How does a small protein hold on to a surface that mixes greasy side chains, charged groups and exposed backbone? Nonpolar patches gain from being covered, but each polar group that gets buried gives up its water and needs a new partner. That is the problem posed by our target, a SAM-dependent methyltransferase from Lactobacillaceae.

Here is the target: MSAKYEDALPVKNGSLNMITNSHAAFNPKLIKDKLKTGGYFISQQVGALNNYSLSCFFDLDYVPAYPDNTLLKTVADFQNLGFEILLTKEAQPSMTFFDIGAIIYYASIIPWEFPDFSVDHCLSQLTQLDQLIQNDGSVTTKEDRFILVTRKM

And here is our starting minibinder, 70 residues long: PTLEEYVELILDLVRRAFDSGEDPPAISSDDPADFEVRVVEVGGFSFAFPRSPASRDFAERRIALLEAAA

Computed backbone of the complex, before any changes:
Amino acid sequence: MSAKYEDALPVKNGSLNMITNSHAAFNPKLIKDKLKTGGYFISQQVGALNNYSLSCFFDLDYVPAYPDNTLLKTVADFQNLGFEILLTKEAQPSMTFFDIGAIIYYASIIPWEFPDFSVDHCLSQLTQLDQLIQNDGSVTTKEDRFILVTRKM
Amino acid sequence: PTLEEYVELILDLVRRAFDSGEDPPAISSDDPADFEVRVVEVGGFSFAFPRSPASRDFAERRIALLEAAA
């Protein structure tokens, strides 16, 4: 529930030639309403499966907070609104942690991927991850990233 | 420049950031006040840059690119 750009852009409908966002929520219907015919929407996003294996390790019942934030669903949403899909890219880059303090910091600043995370709550998992770092040298997770470029027809 | 030329300038920046791993970190907020929209007019075209604190610098780089090309 928000008065942000995904709920209300402070411009007239049909007035924008381009909307471009990075790692921010968006509403495909609002984007259609605000773009001129022939206008462009360009987005780069962190997808629903970002850090999935690490999040599941901390919480066996983990469900992504934004499960629909995927390239496939996003493409479908814009196609259903009549947009032309001009470009898609996706990747799952590796992120490697060499000490447990880095994991603690990372999980602390991304609460939607690591719900209820705290050192006290997750002490058992953190001890196991620290042992993995001591034994193997590091722990690795996978990011989930995508790009979409579409045009209002 | 045409609208399509401005689009290609923005796409170049986006693709390079994606390919190089220079995308902003996956940090955002549930607080609606942390998100903002910047609307600019360049070369007779209107552009909106919805952004979070994590993506602010990327948005400013794109605006600067458009203004330099105009």
């Amino acid at each position: 529930m928000s008065a942000k750009y995904e709920d209300a852009l402070p411009v007239k409908n049909g007035s924008l030639n381009m909307i471009t966002n990075s790692h921010a929520a968006f509403n495909p219907k609002l984007i259609k309403d605000k773009l001129k015919t022939g206008g462009y929407f360009i987005s780069q996003q962190v997808g629903a499966l970002n850090n999935y294996s690490l999040s599941c390790f901390f919480d066996l019942d983990y469900v992504p907070a934004y499960p629909d934030n995927t390239l496939l669903k996003t493409v479908a949403d814009f196609q259903n609104l009549g947009f032309e899909i001009l470009l898609t890219k996706e990747a799952q880059p590796s992120m490697t942690f060499f000490d447990i303090g880095a994991i603690i910091y990372y999980a602390s600043i991304i609460p939607w991927e690591f719900p209820d995370f705290s050192v006290d709550h997750c002490l058992s998992q953190l001890t196991q991850l620290d042992q993995l770092i001591q034994n193997d040298g590091s722990v690795t997770t996978k990011e989930d990233r995508f790009i979409l470029v579409t045009r209002k027809m | 420049p045409t609208l399509e030329e401005y689009v290609e300038l923005i796409l170049d920046l986006v693709r390079r950031a994606f390919d190089s791993g220079e995308d902003p970190p996956a940090i955002s907020s549930d607080d609606p006040a942390d998100f903002e929209v910047r609307v600019v007019e360049v070369g007779g075209f209107s552009f909106a840059f919805p952004r979070s604190p994590a993506s602010r610098d990327f948005a400013e780089r794109r605006i600067a690119l458009l203004e330099a090309a105009a």

All the structures and outcomes that follow are computed predictions, and real binding may differ.

The binder lays its first helix across the target's strands, runs a long loop over the neighboring surface, and pairs its second strand with a target strand. Each trial makes replacements in the running best binder and is compared with it.

## Trial 1: Position 50

We begin with P50->A in the second strand, where proline rests against target Y5, I19 and N21. The replacement is predicted to be neutral, so we keep the start. Alanine has the backbone NH that proline lacks, and it pairs with the backbone of target T20 and S22. It also loses target I19, and the gain and loss may cancel.

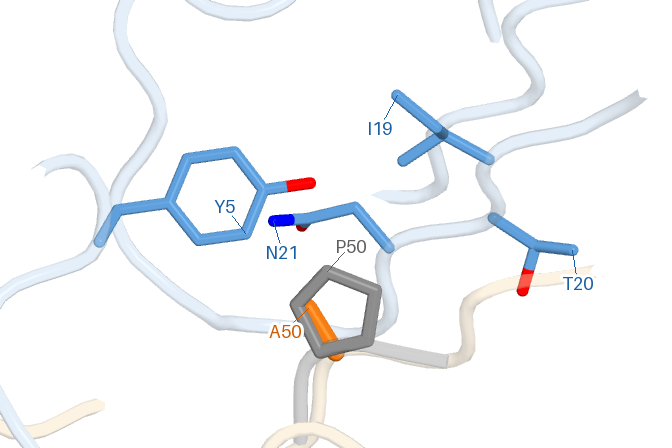
P50->A beside target Y5, I19, T20 and N21, with the old side chain gray, the new one orange and target residues blue. Dashes in these pictures mark polar contacts in a single prediction; the text follows the consensus of the predictions, so the two can differ.

## Trial 2: Position 55

S55->E changes a serine in the second helix that hydrogen-bonds to the backbone of target S22. Predicted binding hardly moves, and serine stays. Glutamate still touches S22 but bonds to target H23, while binder R62 loses its bond to target Q44. This looks like an even trade among polar contacts.

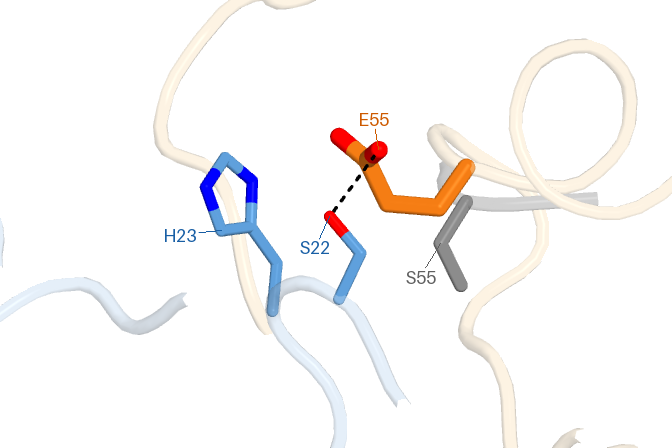
S55->E with target S22 and H23.

## Trial 3: Position 49

Back in the second strand, F49->H replaces a ring lying against target T20. In silico it is a tie, so we leave it behind. Histidine keeps the contact and adds a hydrogen bond to T20, which may only repay the cost of taking a polar ring out of water.

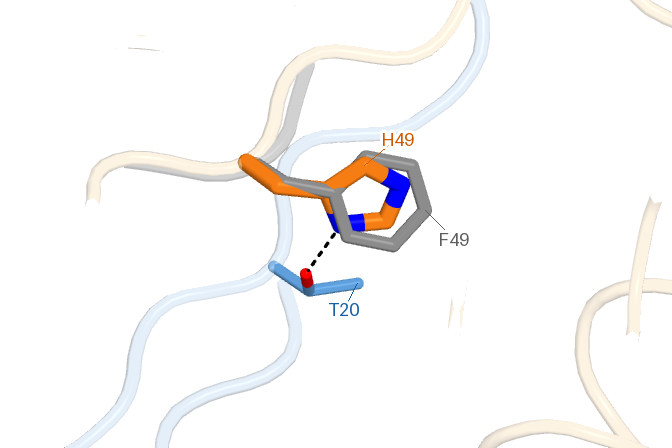
F49->H with target T20.

## Trial 4: Position 46

Next comes S46->K. This strand serine touches target L16 and pairs with the backbone of target N17 and M18. The predicted effect is neutral, and the running best stands. Lysine makes the same contacts, probably because the hydrogen bonds here use the binder's main chain.

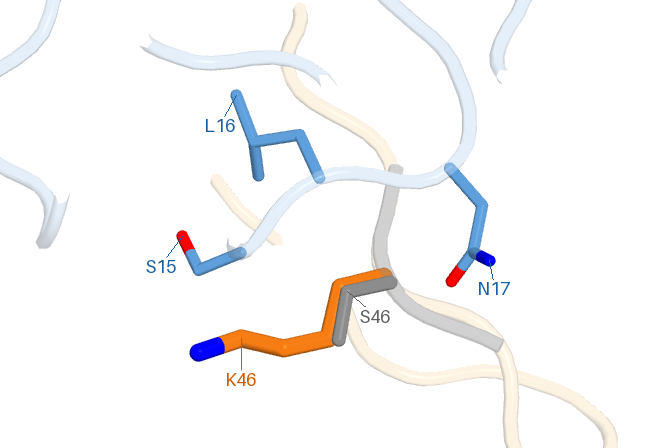
S46->K with target S15, L16 and N17.

## Trial 5: Positions 24 and 28

Now we try P24->S and S28->L in the long loop. The proline touches target H23 and bonds through its backbone to target R145, while the serine only grazes target H23 and W112. The pair performs like the running best in silico and is set aside. Leucine settles against H23 and W112, but position 24 nearly lets go, so one change may offset the other.

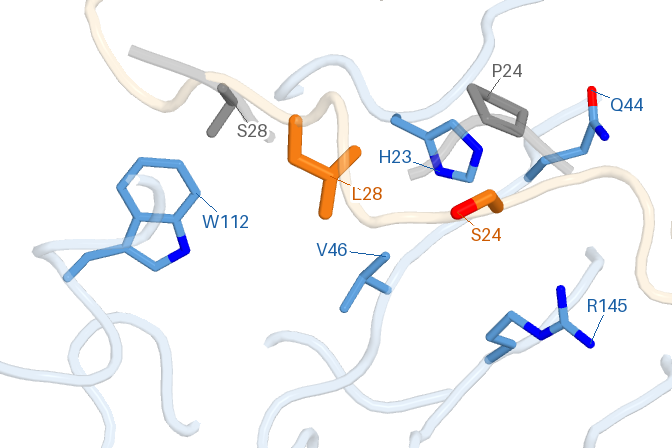
P24->S and S28->L with target H23, Q44, V46, W112 and R145.

## Trial 6: Positions 35 and 50

Here F35->I is combined with P50->Q. The loop phenylalanine touches target A24, and the proline, you recall, meets target Y5, I19 and N21. This variant outperforms the start in silico and becomes the running best.

Isoleucine nestles among target Y5, A8, A24 and A25. Glutamine pairs with the backbone of target T20 and S22, lies against L9, I19 and N21, and hydrogen-bonds to N21. A branched side chain plausibly suits that nonpolar patch while glutamine extends the strand pairing, though this trial cannot divide the credit.

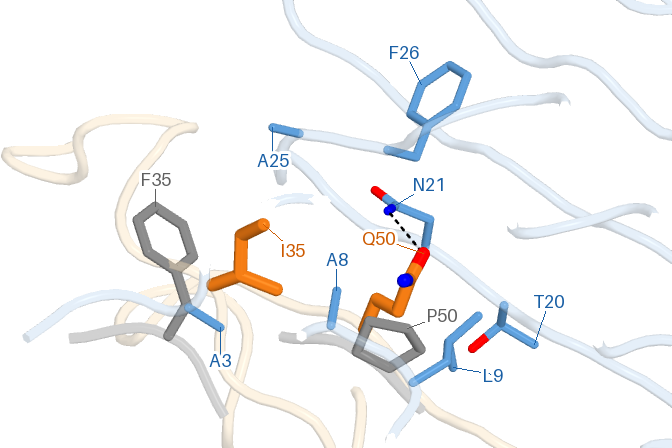
P50->Q and F35->I with target A8, L9, T20, N21 and A25.

## Trial 7: Positions 24 and 62

Consider P24->D with R62->T. The loop proline now touches target H23, Q44, Q45 and V46 and keeps its backbone bond to R145. The arginine, in the second helix, now only brushes target T20, S22 and Q44. Together the replacements are predicted to be neutral, and neither is kept. Neither new residue holds a steady contact, but fresh packing by binder I10, I27 and F58 may compensate.

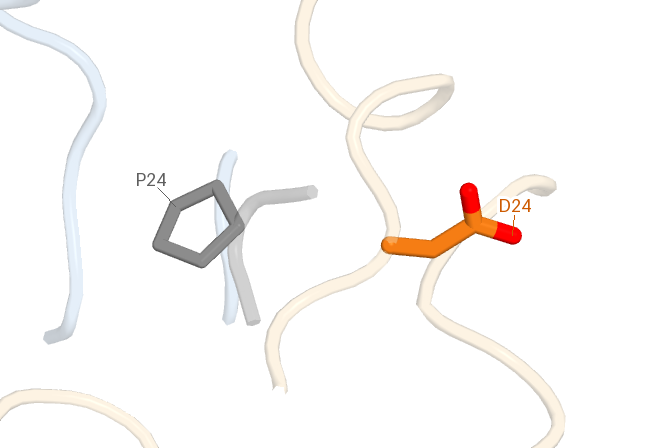
P24->D, with the old binder laid onto the new pose and no target residue near enough to draw.

## Trial 8: Positions 48 and 50

A48->Y and Q50->H both fall in the second strand. Alanine touches target L16 and pairs with M18 and T20, while glutamine's side chain engages target L9, I19 and N21. The predicted effect is negative, so both are dropped.

The backbone pairing survives. Tyrosine takes over target L9 and I19, and histidine keeps N21 while reaching A25 and F26. Nearby, binder I35 loses target A25 and binder V37 loses target A8. The rings may be crowding their neighbors, though we cannot blame either alone.

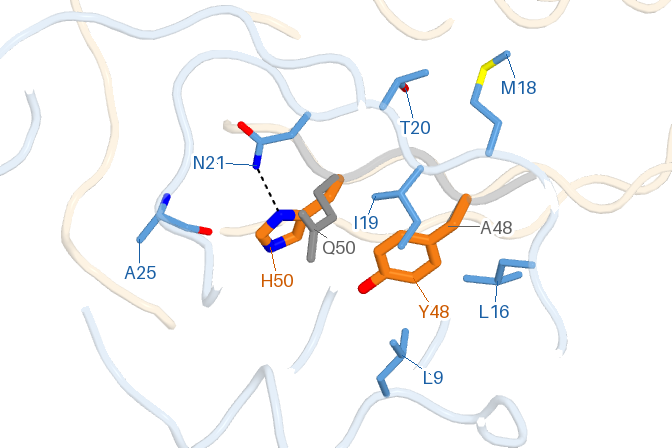
Q50->H and A48->Y with target L9, L16, I19, N21 and A25.

## Trial 9: Positions 4 and 47

E4->R reverses the charge of a first-helix residue hydrogen-bonded to target Y40, and F47->Y adds a hydroxyl to a strand ring resting on target M18. Modelled binding is about the same, and we keep neither. Arginine scarcely reaches Y40, while tyrosine stays on M18. The bond to Y40 seems to matter little.

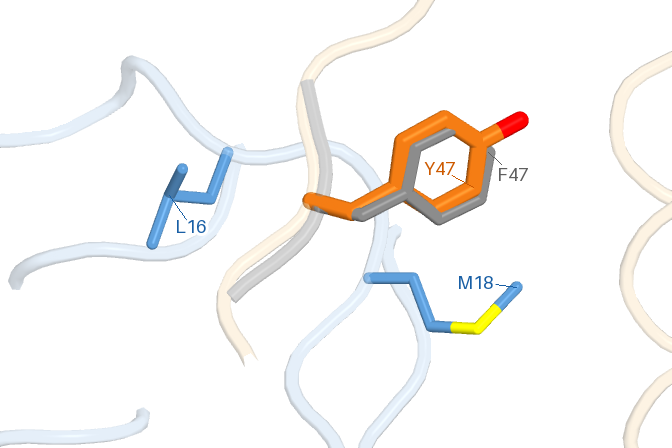
F47->Y with target L16 and M18.

## Trial 10: Position 50

Q50->A trims the side chain that lies along target L9 and I19 and bonds to N21. It is predicted to diminish binding, so glutamine remains. Alanine preserves the backbone pairing and still touches N21, but the side-chain hydrogen bond and the L9 and I19 contacts go. Since alanine also merely matched proline earlier, glutamine's advantage likely depends on its side chain.

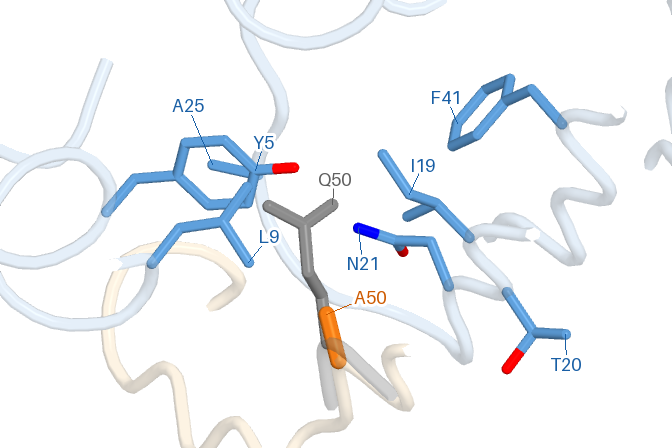
Q50->A with target L9, I19, T20 and N21.

## Trial 11: Positions 25 and 32

P25->E and P32->L remove two loop prolines. The first skims target R145, and the second contacts target H23, Y66 and W112 and pairs with the backbone of A25. The computed outcome is neutral, and the prolines stay. Both new residues make only glancing contact. Binder D23 gains a bond to target H23, but the contacts do not really explain why the losses cost so little.

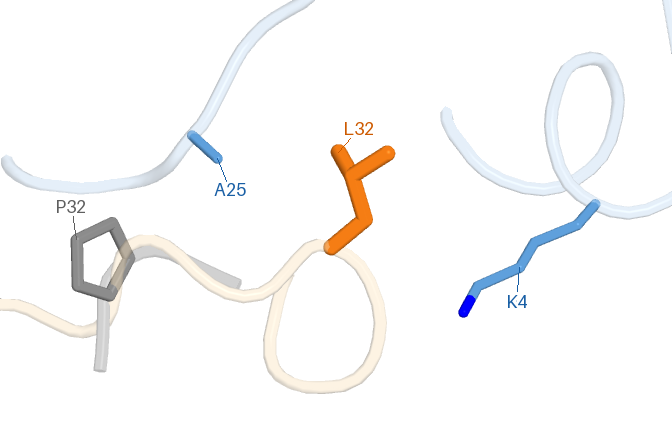
P32->L near target K4 and A25, with the old binder laid onto the new pose.

## Trial 12: Positions 4 and 18

In the first helix we have E4->V and F18->M. Glutamate bonds to target Y40, and phenylalanine sits across target K89, E90, A91, R145, F146 and I147. The variant draws level in silico and is not carried forward. Valine cannot make the Y40 bond, while methionine covers the old ring's patch except for F146. A large, flexible nonpolar side chain can apparently stand in for the ring.

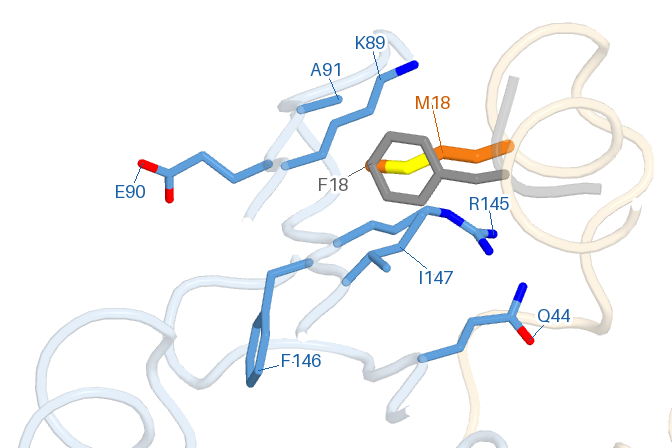
F18->M with target K89, E90, A91, R145, F146 and I147.

## Trial 13: Position 62

R62->Q revisits the arginine that hovers near target T20, S22 and Q44. This replacement is predicted to be beneficial and joins the running best. Glutamine hydrogen-bonds to T20, and in the loop, binder A26 gains target N50 and E143 while binder I27 gains target I110. Threonine brought no gain in its paired trial, so removing the charge is probably not enough. Glutamine may have the reach that threonine lacks.

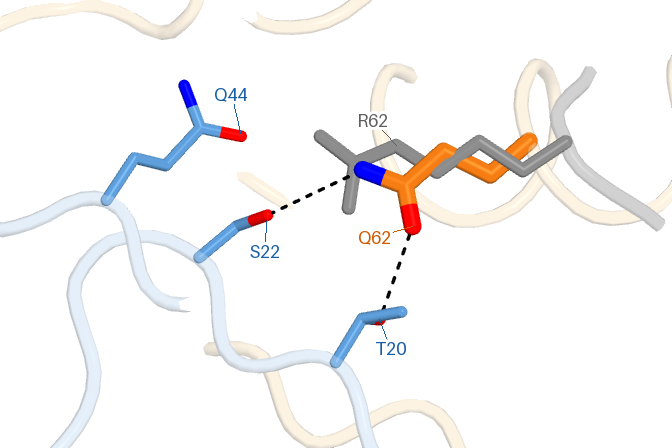
R62->Q with target T20, S22 and Q44.

## Trial 14: Positions 4 and 19

E4->Q and D19->P remove two acids from the first helix, one bonded to target Y40, the other in a salt bridge with target K89. The predicted effect is neutral, so the acids remain. Both interactions disappear, and proline leans on target A91 and P93. That packing may compensate, and the end of a helix probably tolerates proline better than its middle would.

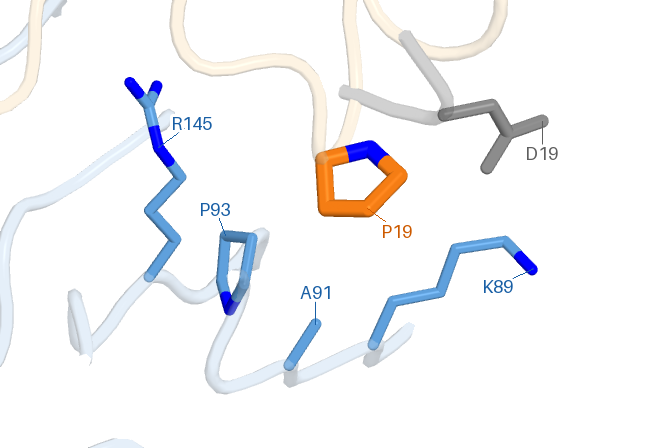
D19->P with target K89, A91, P93 and R145.

## Trial 15: Positions 28 and 30

We return to the loop for S28->E and D30->F. Serine now touches target H23 and V46, and aspartate rests on target Y66, bonding to it through its own backbone. The pair is predicted to boost binding, and we carry both forward.

Glutamate adds target A24 and a hydrogen bond to the backbone of V46. Phenylalanine lies against target Y66, N69 and W112, and its backbone bonds to target Y5. These aromatic surroundings likely suit a ring better than a carboxylate, but either replacement could be responsible.

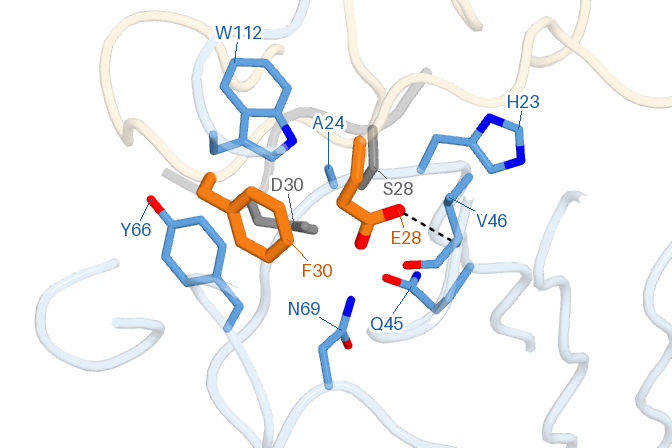
S28->E and D30->F with target H23, A24, V46, Y66, N69 and W112.

## Trial 16: Positions 14 and 26

V14->L enlarges a helix residue seated on target Q44 and I147. A26->N changes a loop residue that touches target V46 and E143 and bonds through its backbone to N50. Predicted binding is essentially unchanged, and neither is adopted. Asparagine adds hydrogen bonds to target N50 and Y106, but leucine barely makes contact and the salt bridges to target K89 and R145 are lost, perhaps cancelling the gain.

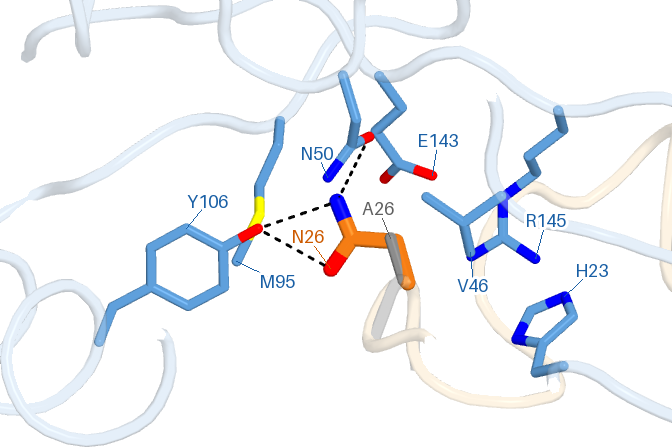
A26->N with target V46, N50, Y106 and E143.

## What the predictions favor

The overall best design carries S28->E, D30->F, F35->I, P50->Q and R62->Q, and it far outperforms the start in silico, with a confidently predicted interface.

Here is its sequence: PTLEEYVELILDLVRRAFDSGEDPPAIESFDPADIEVRVVEVGGFSFAFQRSPASRDFAERQIALLEAAA

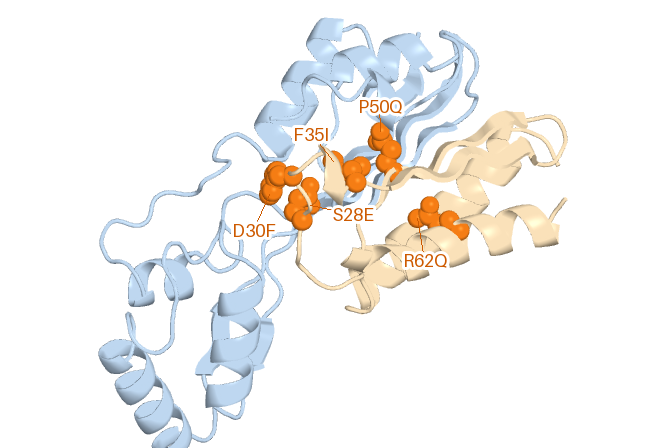
The whole final complex, with the target pale blue, the binder pale orange and the side chains that differ from the start as orange spheres.

So what does this target want? The modelled interface rests on a binder strand that pairs, through positions 46, 48 and 50, with the target backbone between N17 and S22. Beside it, binder L3, V7, I10, L11, V14 and F18 form a nonpolar helix face over the target's strands, and methionine appears acceptable at 18.

On that foundation, the predictions most clearly favor glutamine at binder positions 50 and 62, where an uncharged amide reaches target N21 and T20 respectively. With evidence only from paired replacements, they also favor a branched nonpolar residue at 35, a hydrogen-bond acceptor at 28 that reaches the backbone of target V46, and an aromatic ring at 30 against target Y66 and W112.

Binder positions 4, 19 and 46 look permissive, and a new hydrogen bond at 49 or 55 brings no predicted gain. What the predictions advise against is cutting position 50 back to alanine, or placing bulky rings at 48 and 50 together.